# Mutating a minibinder against an SRPBCC domain-containing protein

The target was an SRPBCC domain-containing protein from Salinirubellus salinus.

Target sequence: MSFADTVRLDTDRHQLWAAITDPETLATCIPGAESVERVSDREYTCEITRSVGRVAVSLRGEAQLVEVHPPDYVVTRGSAFDSKTGSDLEVLAAMELQEADDGRVALSYSAEV

Starting binder, 63 residues: EKEEKIKELEEMKEELEKTFKENGVPDVVKVLYHILYKGAKKGIEEGNDKLFYMYKEFYLFYN

Predicted structure:
């Protein structure tokens, strides 16, 4: 399943670039994501932990920055396993930033799931 | 059934956009939810509801 679009934002291009290329920042936007670790130059892991009574239930998130061309192009591969539903998710996403003629930032993305 | 899920998705999207405007969320949050919205809608159209339920979980997190 593939999809693509462009999002226009009134923001500083460098601030947006820093956020979309920092998995620690991205994890703050994901419900239940904790313990974000950089495991290599371009690889990150996190845990998504929930408590059910006295038992902690964890699933694992992983991200890899496949291509990084600062300040405007990144390709990320992500995965997560959700033991509660027995499903997993794998995503390959490419994102490109451009300054639009109106001074806004255009973020173009394509994703494959 | 697909029509009902699309209607529910659009309602959640409208509520999130209102919440984001009122609370001033970071721009990266807006990007993530836009991507997830497009994926959820595409999935419903193709008969794969995985991203729709993920969008709903994220919607509940912010509302």
């Amino acid at each position: 399943m593939s999809f693509a679009d462009t999002v226009r934002l009134d923001t500083d291009r460098h601030q947006l670039w820093a956020a979309i290329t920092d998995p620690e920042t991205l994890a703050t936007c994901i419900p239940g994501a904790e313990s974000v670790e950089r495991v290599s130059d371009r690889e990150y892991t996190c845990e998504i932990t929930r408590s059910v009574g006295r038992v902690a239930v964890s699933l694992r998130g992983e991200a890899q920055l496949v291509e990084v061309h600062p300040p405007d192009y990144v390709v990320t591969r992500g995965s997560a396993f959700d033991s509660k539903t027995g499903s997993d998710l794998e995503v390959l996403a490419a994102m490109e930033l451009q300054e639009a003629d109106d001074g806004r930032v255009a973020l173009s993305y394509s994703a494959e799931v | 059934e697909k029509e009902e899920k699309i209607k529910e998705l659009e309602e959640m999207k409208e509520e999130l956009e209102k919440t984001f405007k009122e609370n001033g969320v970071p721009d990266v949050v807006k990007v993530l939810y836009h991507i997830l919205y497009k994926g959820a809608k595409k999935g419903i159209e193709e008969g794969n509801d995985k991203l729709f339920y993920m969008y709903k979980e994220f919607y509940l997190f912010y509302n």

All structures and effects on binding described here were predicted by computation, and none was measured.

## Lys38Leu and Met54Phe

The first variant combined Lys38Leu in the binder's second helix with Met54Phe in its third. Lys38 had packed against target Phe3 and formed a salt bridge with Asp5, while Met54 touched target Leu89.

The variant's affinity was estimated to be far lower than that of the starting design, which remained the incumbent. Phe54 reached target Leu59 as well as Leu89, but Leu38 only rested against Asp5, and binder His34 lost its hydrogen bond to target Tyr109. Putting a hydrocarbon beside a carboxylate, in place of its counter-charge, was a plausible cost.

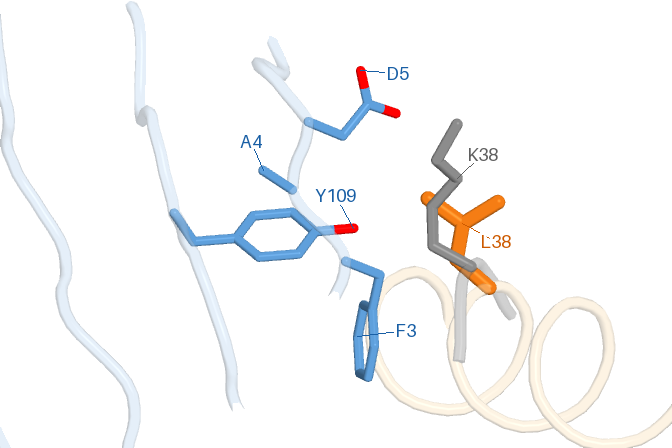
Lys38Leu, with the old side chain in gray, the new one in orange, and target Phe3, Ala4, Asp5 and Tyr109 in blue. Each close-up shows one of several predicted models, with close polar atoms joined by dashes; a bond that most other predictions lack is treated as absent in the text.

## Val31Tyr, Ile35Ala and Leu51Ile

Binder Val31 lay against target Leu9 and Leu107, Ile35 against Phe3 and Tyr109, and Leu51 against Met1.

Introducing Val31Tyr, Ile35Ala and Leu51Ile gave much looser predicted binding, and the variant was dropped. The model could not place it reliably, so there were no contacts to interpret. Tyrosine may have crowded one hydrophobic site while alanine underfilled its neighbour.

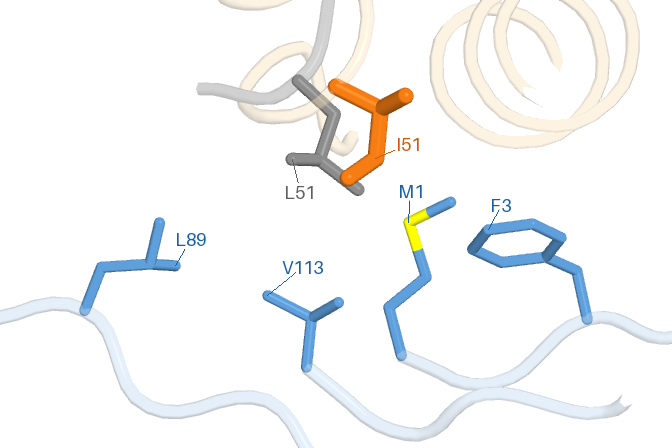
Leu51Ile with target Met1, Phe3, Leu89 and Val113.

## Asp27Ala, Tyr33Ala and Glu57Asp

Binder Asp27 packed against target Leu9 and Thr11 and hydrogen-bonded to the threonine. Neither Tyr33 nor Glu57 made lasting contact with the target.

Together, Asp27Ala, Tyr33Ala and Glu57Asp were predicted to help binding, and this variant became the incumbent. Ala27 kept the packing without the hydrogen bond, Asp57 formed a salt bridge with target Arg50, and binder Tyr62 bonded to the backbone of target Cys29. Removing a charge beside Leu9 may have helped, as may the new ion pair, but their shares could not be separated.

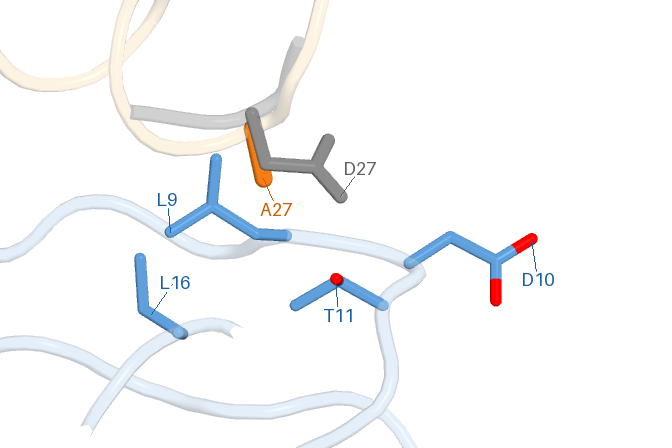
Asp27Ala with target Leu9, Asp10, Thr11 and Leu16.

## Val28Trp, Lys42Phe and Asp57Tyr

In the new incumbent, Val28 touched target Ala19, Lys42 lay along target Met1 and Ser2, and Asp57 paired with target Arg50.

The variant carrying Val28Trp, Lys42Phe and Asp57Tyr showed far poorer computed binding and was discarded. Trp28 spread across target Leu16, Ala19, Ile20, Leu26 and Cys29, Phe42 shifted to Phe3, and Tyr57 traded the salt bridge for packing on Val57. Binder Lys30 and Met54 lost their contacts, suggesting that the added bulk disturbed the fit elsewhere.

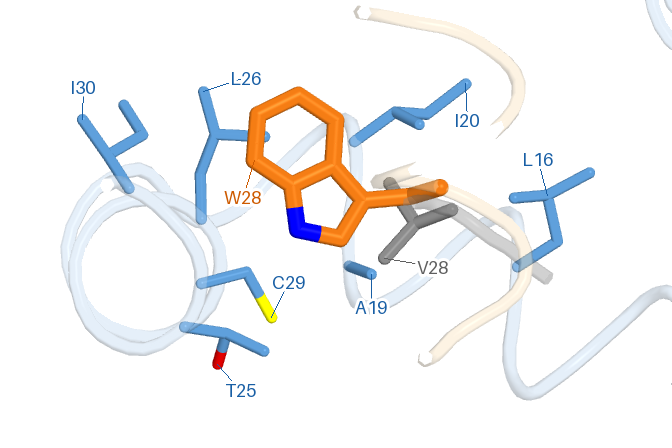
Val28Trp with target Leu16, Ala19, Ile20, Thr25, Leu26, Cys29 and Ile30.

## Ala27Val, Lys38Phe and Lys42Trp

Binder Ala27 sat against target Leu9 and Thr11. Further along the helix, Lys38 engaged target Phe3 and Asp5, and Lys42 touched Met1 and Ser2.

With Ala27Val, Lys38Phe and Lys42Trp, the binder was expected to bind much less tightly, and the incumbent stood. No dependable binding arrangement emerged. Large rings, with no charge to offer Asp5, may have suited the target's first strand less well than flexible lysines.

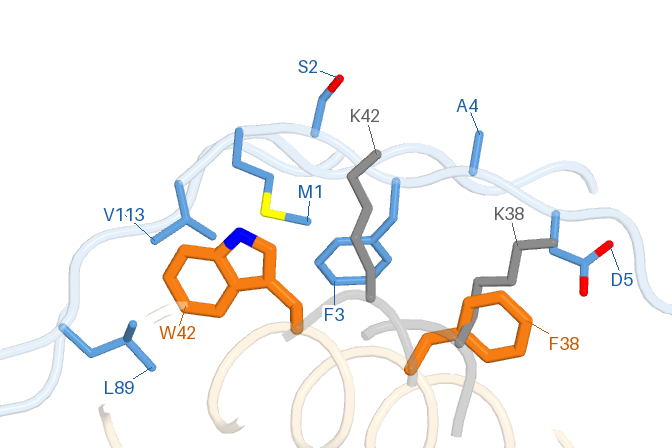
Lys42Trp and Lys38Phe with target Met1 through Asp5, Leu89 and Val113.

## His34Asn, Glu46Met and Phe61Ile

Binder His34 packed against target Asp5, Val7 and Tyr109 and hydrogen-bonded to the tyrosine. Glu46 only grazed target Met1, and Phe61 rested on Pro31.

The His34Asn, Glu46Met and Phe61Ile variant showed reduced binding in the prediction and was not kept. Asn34 hydrogen-bonded to both Asp5 and Tyr109, Met46 packed against Met1, and Ile61 extended its contacts to target Ile48, Arg50 and Val57. Binder Asp57 lost its salt bridge, but otherwise the contacts did little to explain the decline.

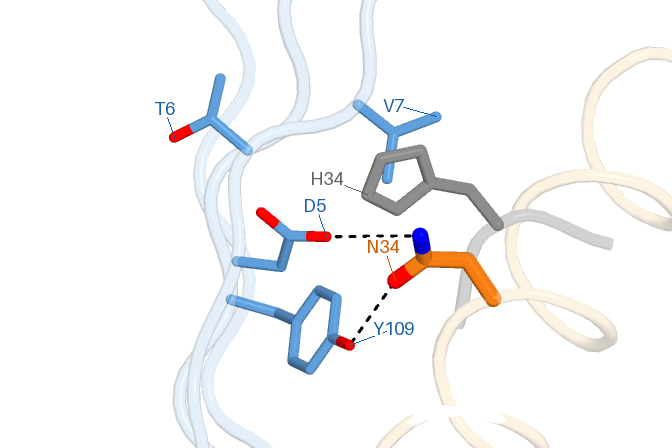
His34Asn with target Asp5, Thr6, Val7 and Tyr109.

## Lys30Ile and Tyr62His

Binder Lys30 packed against target Leu9, and Tyr62 hydrogen-bonded to the backbone of target Cys29.

With Lys30Ile and Tyr62His, affinity was estimated to be higher than the incumbent's, and both mutations were carried forward. Ile30 stayed on Leu9, while His62 kept the hydrogen bond and also packed against Cys29. Binder Leu32 gained contact with target Leu26 and Cys29, and Glu46 with Met1. The smaller ring may have let the binder settle closer, although either mutation could have been responsible.

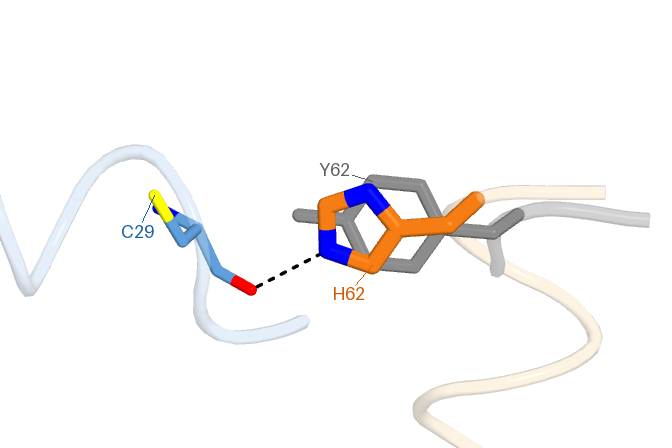
Tyr62His with target Cys29.

## Ile35Val and Gly39Val

Binder Ile35 contacted target Phe3 and Tyr109. One helical turn away, Gly39 just brushed target Met1 and Phe3.

Introducing Ile35Val and Gly39Val led to far looser modelled binding, so neither was retained. Val35 reached Tyr109 but no longer Phe3, and Val39 hardly engaged the target. Binder Lys42 also lost target Ser2, and Leu51 lost Met1. The shorter residue at 35 probably left a gap, while a branched side chain at 39 may have obstructed close approach.

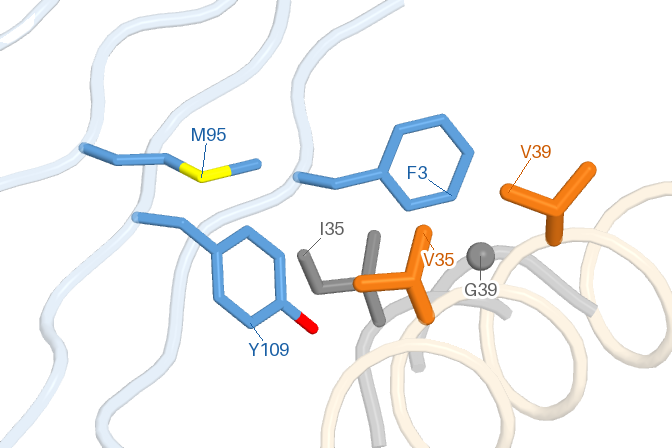
Ile35Val and Gly39Val with target Phe3, Met95 and Tyr109.

## His34Phe, Lys50Arg and Phe61Val

Binder His34 lay among target Asp5, Val7 and Tyr109, hydrogen-bonding to the last. Lys50 bonded to the backbone of target Asp88, and Phe61 now covered both Cys29 and Pro31.

For this binder, His34Phe, Lys50Arg and Phe61Val were predicted to hinder binding severely, and the incumbent stayed. Arg50 preserved the backbone bond and added packing on target Leu89, but Phe34 touched only Val7 and Val61 only Pro31. Phenylalanine has no polar atoms to offer Asp5 or Tyr109, which likely contributed.

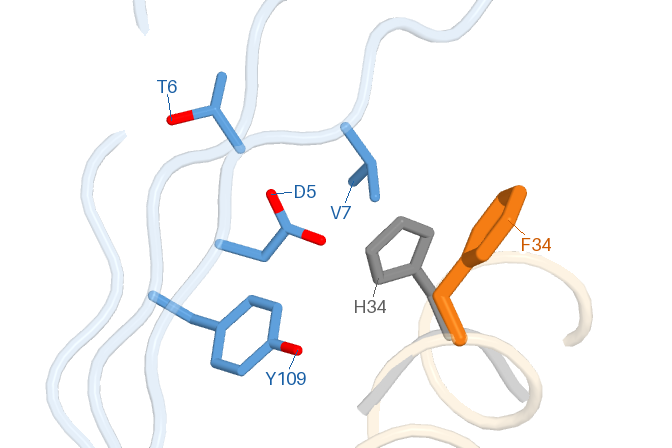
His34Phe with target Asp5, Thr6, Val7 and Tyr109.

## Ala27Asp and Ile30Leu

Binder Ala27 and Ile30 both packed against target Leu9, with Ala27 also touching Thr11. Ala27Asp restored the starting residue, and Ile30Leu changed only the branching.

This variant showed poorer predicted binding and was set aside. Asp27 recovered the hydrogen bond to Thr11 and Leu30 stayed on Leu9, while binder Leu32 lost target Leu26. The result was consistent with the bond not repaying the cost of desolvating a carboxylate, though Leu30 could have shared the blame.

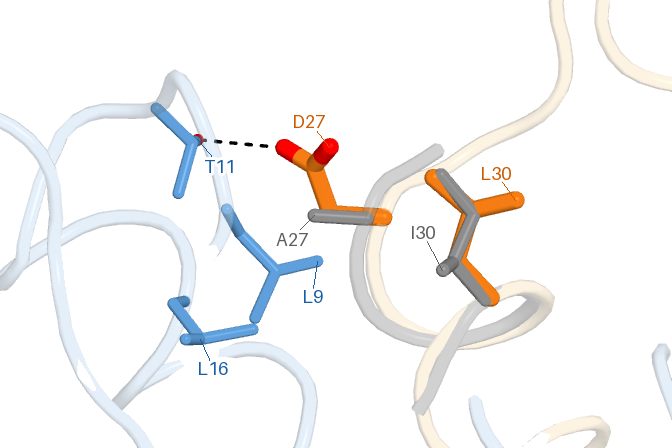
Ala27Asp and Ile30Leu with target Leu9, Thr11 and Leu16.

## Ile30Lys and Phe61Tyr

Binder Ile30, against target Leu9, reverted to lysine, and Phe61, against target Cys29 and Pro31, gained a hydroxyl.

With Ile30Lys and Phe61Tyr, the binder was expected to bind about as tightly as the incumbent, which kept its place. Lys30 still packed on Leu9, presumably through its aliphatic stem. Tyr61 retained the ring contacts and added a hydrogen bond to the backbone of target Thr28. Both positions appeared to tolerate these residues, unless opposing effects cancelled.

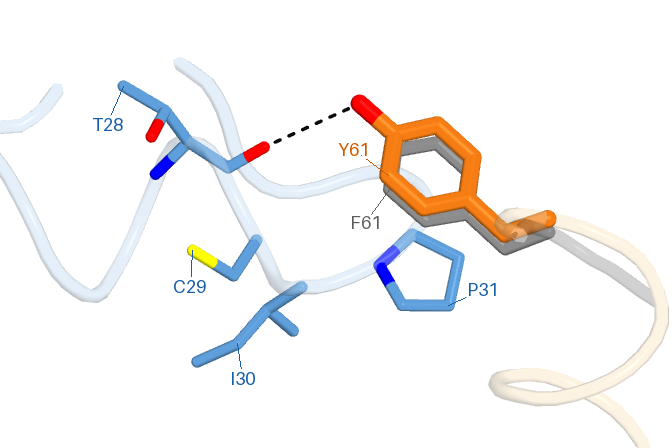
Phe61Tyr with target Thr28, Cys29, Ile30 and Pro31.

## Lys42Met and Phe61Val

Binder Lys42 ran along target Met1 and Ser2, while Phe61 spanned target Cys29 and Pro31.

The Lys42Met and Phe61Val variant showed reduced computed binding and was not adopted. Met42 kept the lysine's contacts and added Phe3, whereas Val61 again held Pro31 but missed Cys29. Valine seemed too small to replace the ring, although removing the charge at 42 may also have mattered.

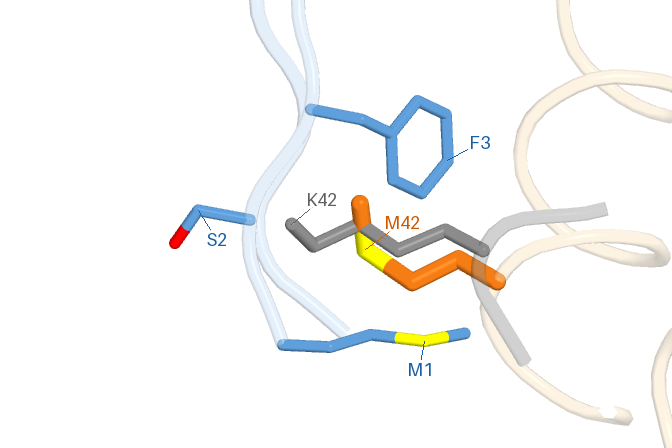
Lys42Met with target Met1, Ser2 and Phe3.

## His34Asn and Leu51Tyr

His34Asn returned, this time with Leu51Tyr. The binder's histidine had touched target Asp5 and Val7 and bonded to Tyr109, and its leucine had touched target Met1.

Affinity was estimated to be close to that of the incumbent, which was retained. Asn34 hydrogen-bonded to Asp5 and Tyr109, and Tyr51 reached target Leu89 and Val113 as well as Met1. Binder Lys38 lost its salt bridge to Asp5. Asparagine thus looked a workable polar substitute, its bond to Asp5 perhaps offsetting the missing ion pair.

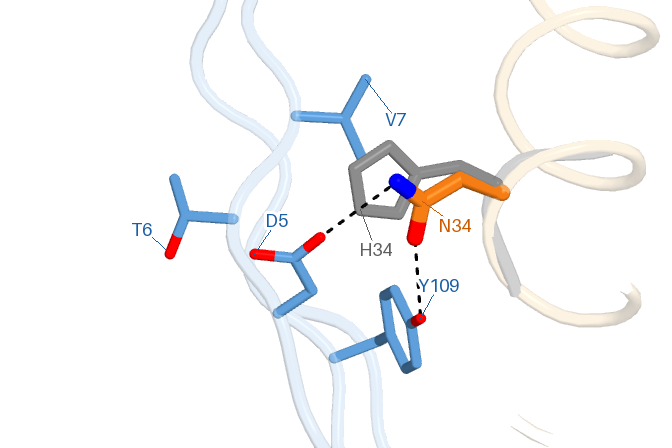
His34Asn with target Asp5, Thr6, Val7 and Tyr109.

## Leu32Phe, Lys42Met and Phe61Trp

Binder Leu32 packed against target Leu26 and Cys29, Lys42 against Met1 and Ser2, and Phe61 against Cys29 and Pro31.

Introducing Leu32Phe, Lys42Met and Phe61Trp gave looser predicted binding, leaving the incumbent unchanged. Met42 again added target Phe3, and Phe32 exchanged Leu26 for Ile30. Binder Trp61 and Val29 both lost target Cys29, and His62 lost its hydrogen bond there. The enlarged side chains may have crowded this patch.

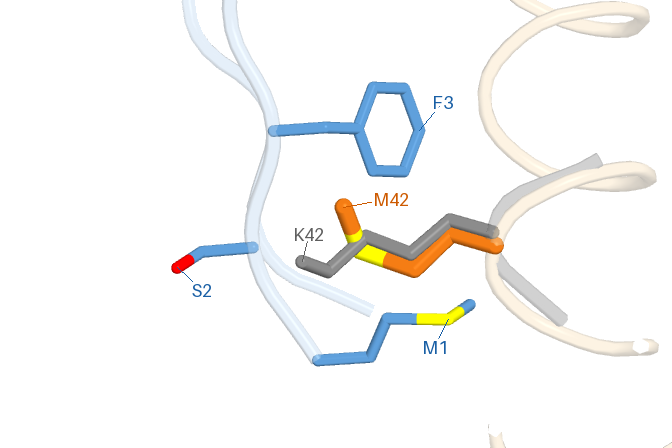
Lys42Met with target Met1, Ser2 and Phe3.

## Ala27Ile, Val31Ile and Gly43Arg

Binder Ala27 touched target Leu9 and Thr11, Val31 touched Leu9 and Leu107, and Gly43 made only glancing contact with Met1.

Ala27Ile, Val31Ile and Gly43Arg together were predicted to hinder binding greatly, and the variant was rejected. The model found no convincing placement for it. Every mutation added bulk, so crowding was a reasonable guess, but the culprit could not be identified.

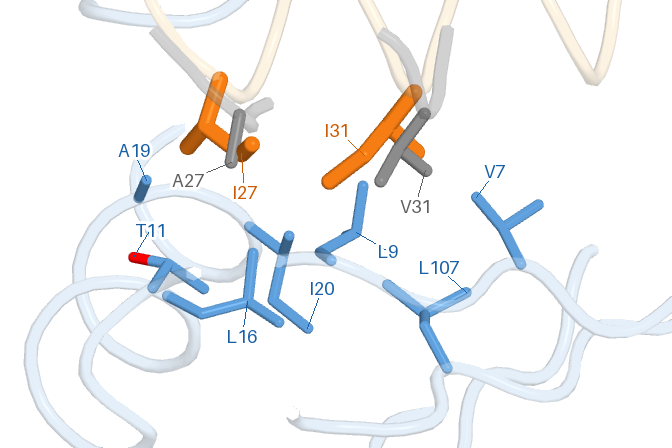
Val31Ile and Ala27Ile with target Val7, Leu9, Thr11, Leu16, Ala19, Ile20 and Leu107.

## Lys38Met, Leu51Phe and Phe61Ser

Binder Lys38 packed on target Phe3 and paired with Asp5, Leu51 touched Met1, and Phe61 covered Cys29 and Pro31.

The variant with Lys38Met, Leu51Phe and Phe61Ser showed poorer modelled binding and went no further. Phe51 contacted target Met1, Phe3, Leu89 and Val113, but Met38 no longer engaged Asp5 and Ser61 touched only Pro31. The extra packing at 51 apparently could not make up for the losses elsewhere.

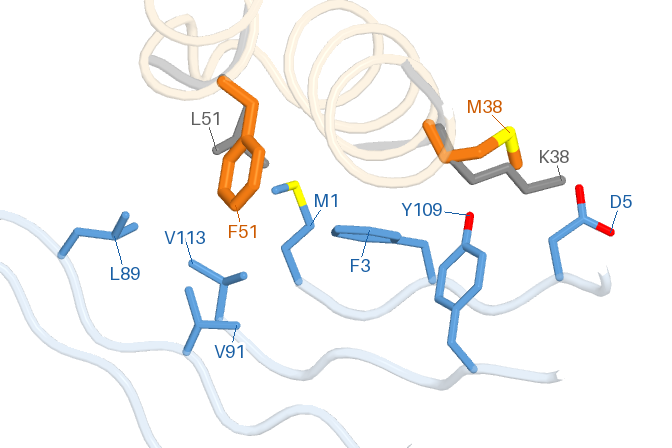
Leu51Phe and Lys38Met with target Met1, Phe3, Asp5, Leu89, Val91, Tyr109 and Val113.

## Leu51Ser and His62Trp

Binder Leu51 packed against target Met1, and His62 both packed against target Cys29 and bonded to its backbone.

With Leu51Ser and His62Trp, the binder was expected to bind less tightly, and the incumbent held. Trp62 preserved both interactions, but Ser51 scarcely reached Met1, and binder Glu46 lost that contact too. Reduced hydrophobic cover for Met1 was the simplest explanation, though a cost from the larger ring remained possible.

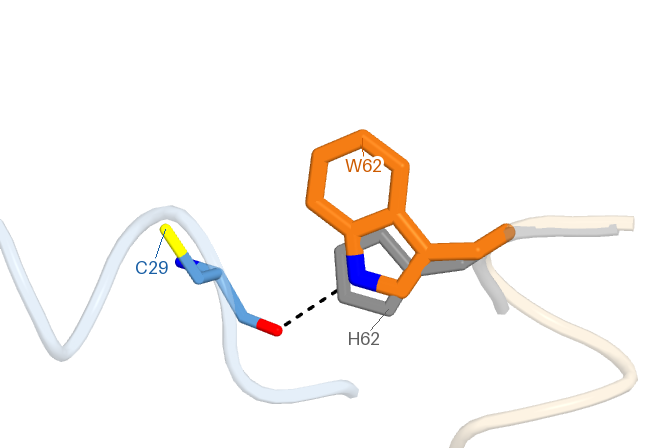
His62Trp with target Cys29.

## The final design and what the target wants

The best design was the Lys30Ile and Tyr62His variant, which also carried Asp27Ala, Tyr33Ala and Glu57Asp. It was predicted to bind far better than the starting binder, with a confidently modelled interface.

Final sequence: EKEEKIKELEEMKEELEKTFKENGVPAVVIVLAHILYKGAKKGIEEGNDKLFYMYKDFYLFHN

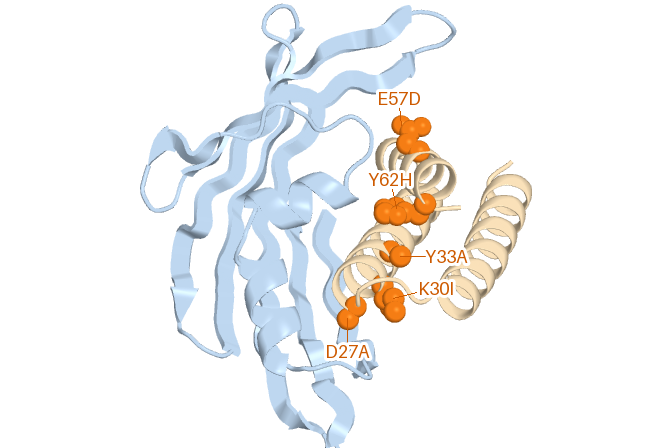
The final complex, with the target in pale blue, the binder in pale orange and side chains that differ from the start as orange spheres.

Mutations always came in groups, so preferences at single positions remain inferences. The predictions favored closely fitted aliphatic residues along the binder's second helix: Ala27 and Val31 against target Leu9, Val28 against Ala19, Val29 and Leu32 against Cys29, and Ile35 against Phe3 and Tyr109. Position 30 seemed to accept isoleucine or lysine.

Near target Asp5 and Tyr109, they favored polar partners, with histidine or perhaps asparagine at binder position 34 and lysine at 38. Lys42 was never bettered beside target Met1 and Ser2.

On the third helix, where Lys50 and Met54 met target Asp88 and Leu89, the predictions favored leucine or possibly tyrosine at 51 to cover Met1. Phenylalanine or tyrosine at 61 spanned target Cys29 and Pro31, and histidine at 62 combined packing with a bond to the Cys29 backbone.

They argued against enlarging the residues at binder positions 27, 28, 31 and 32 or the glycines at 39 and 43, shortening Ile35, making 34, 38 or 42 hydrophobic, and departing from a six-membered ring at 61. Extra hydrophobic contact repeatedly failed to improve predicted binding when existing packing or polar interactions were lost along the way.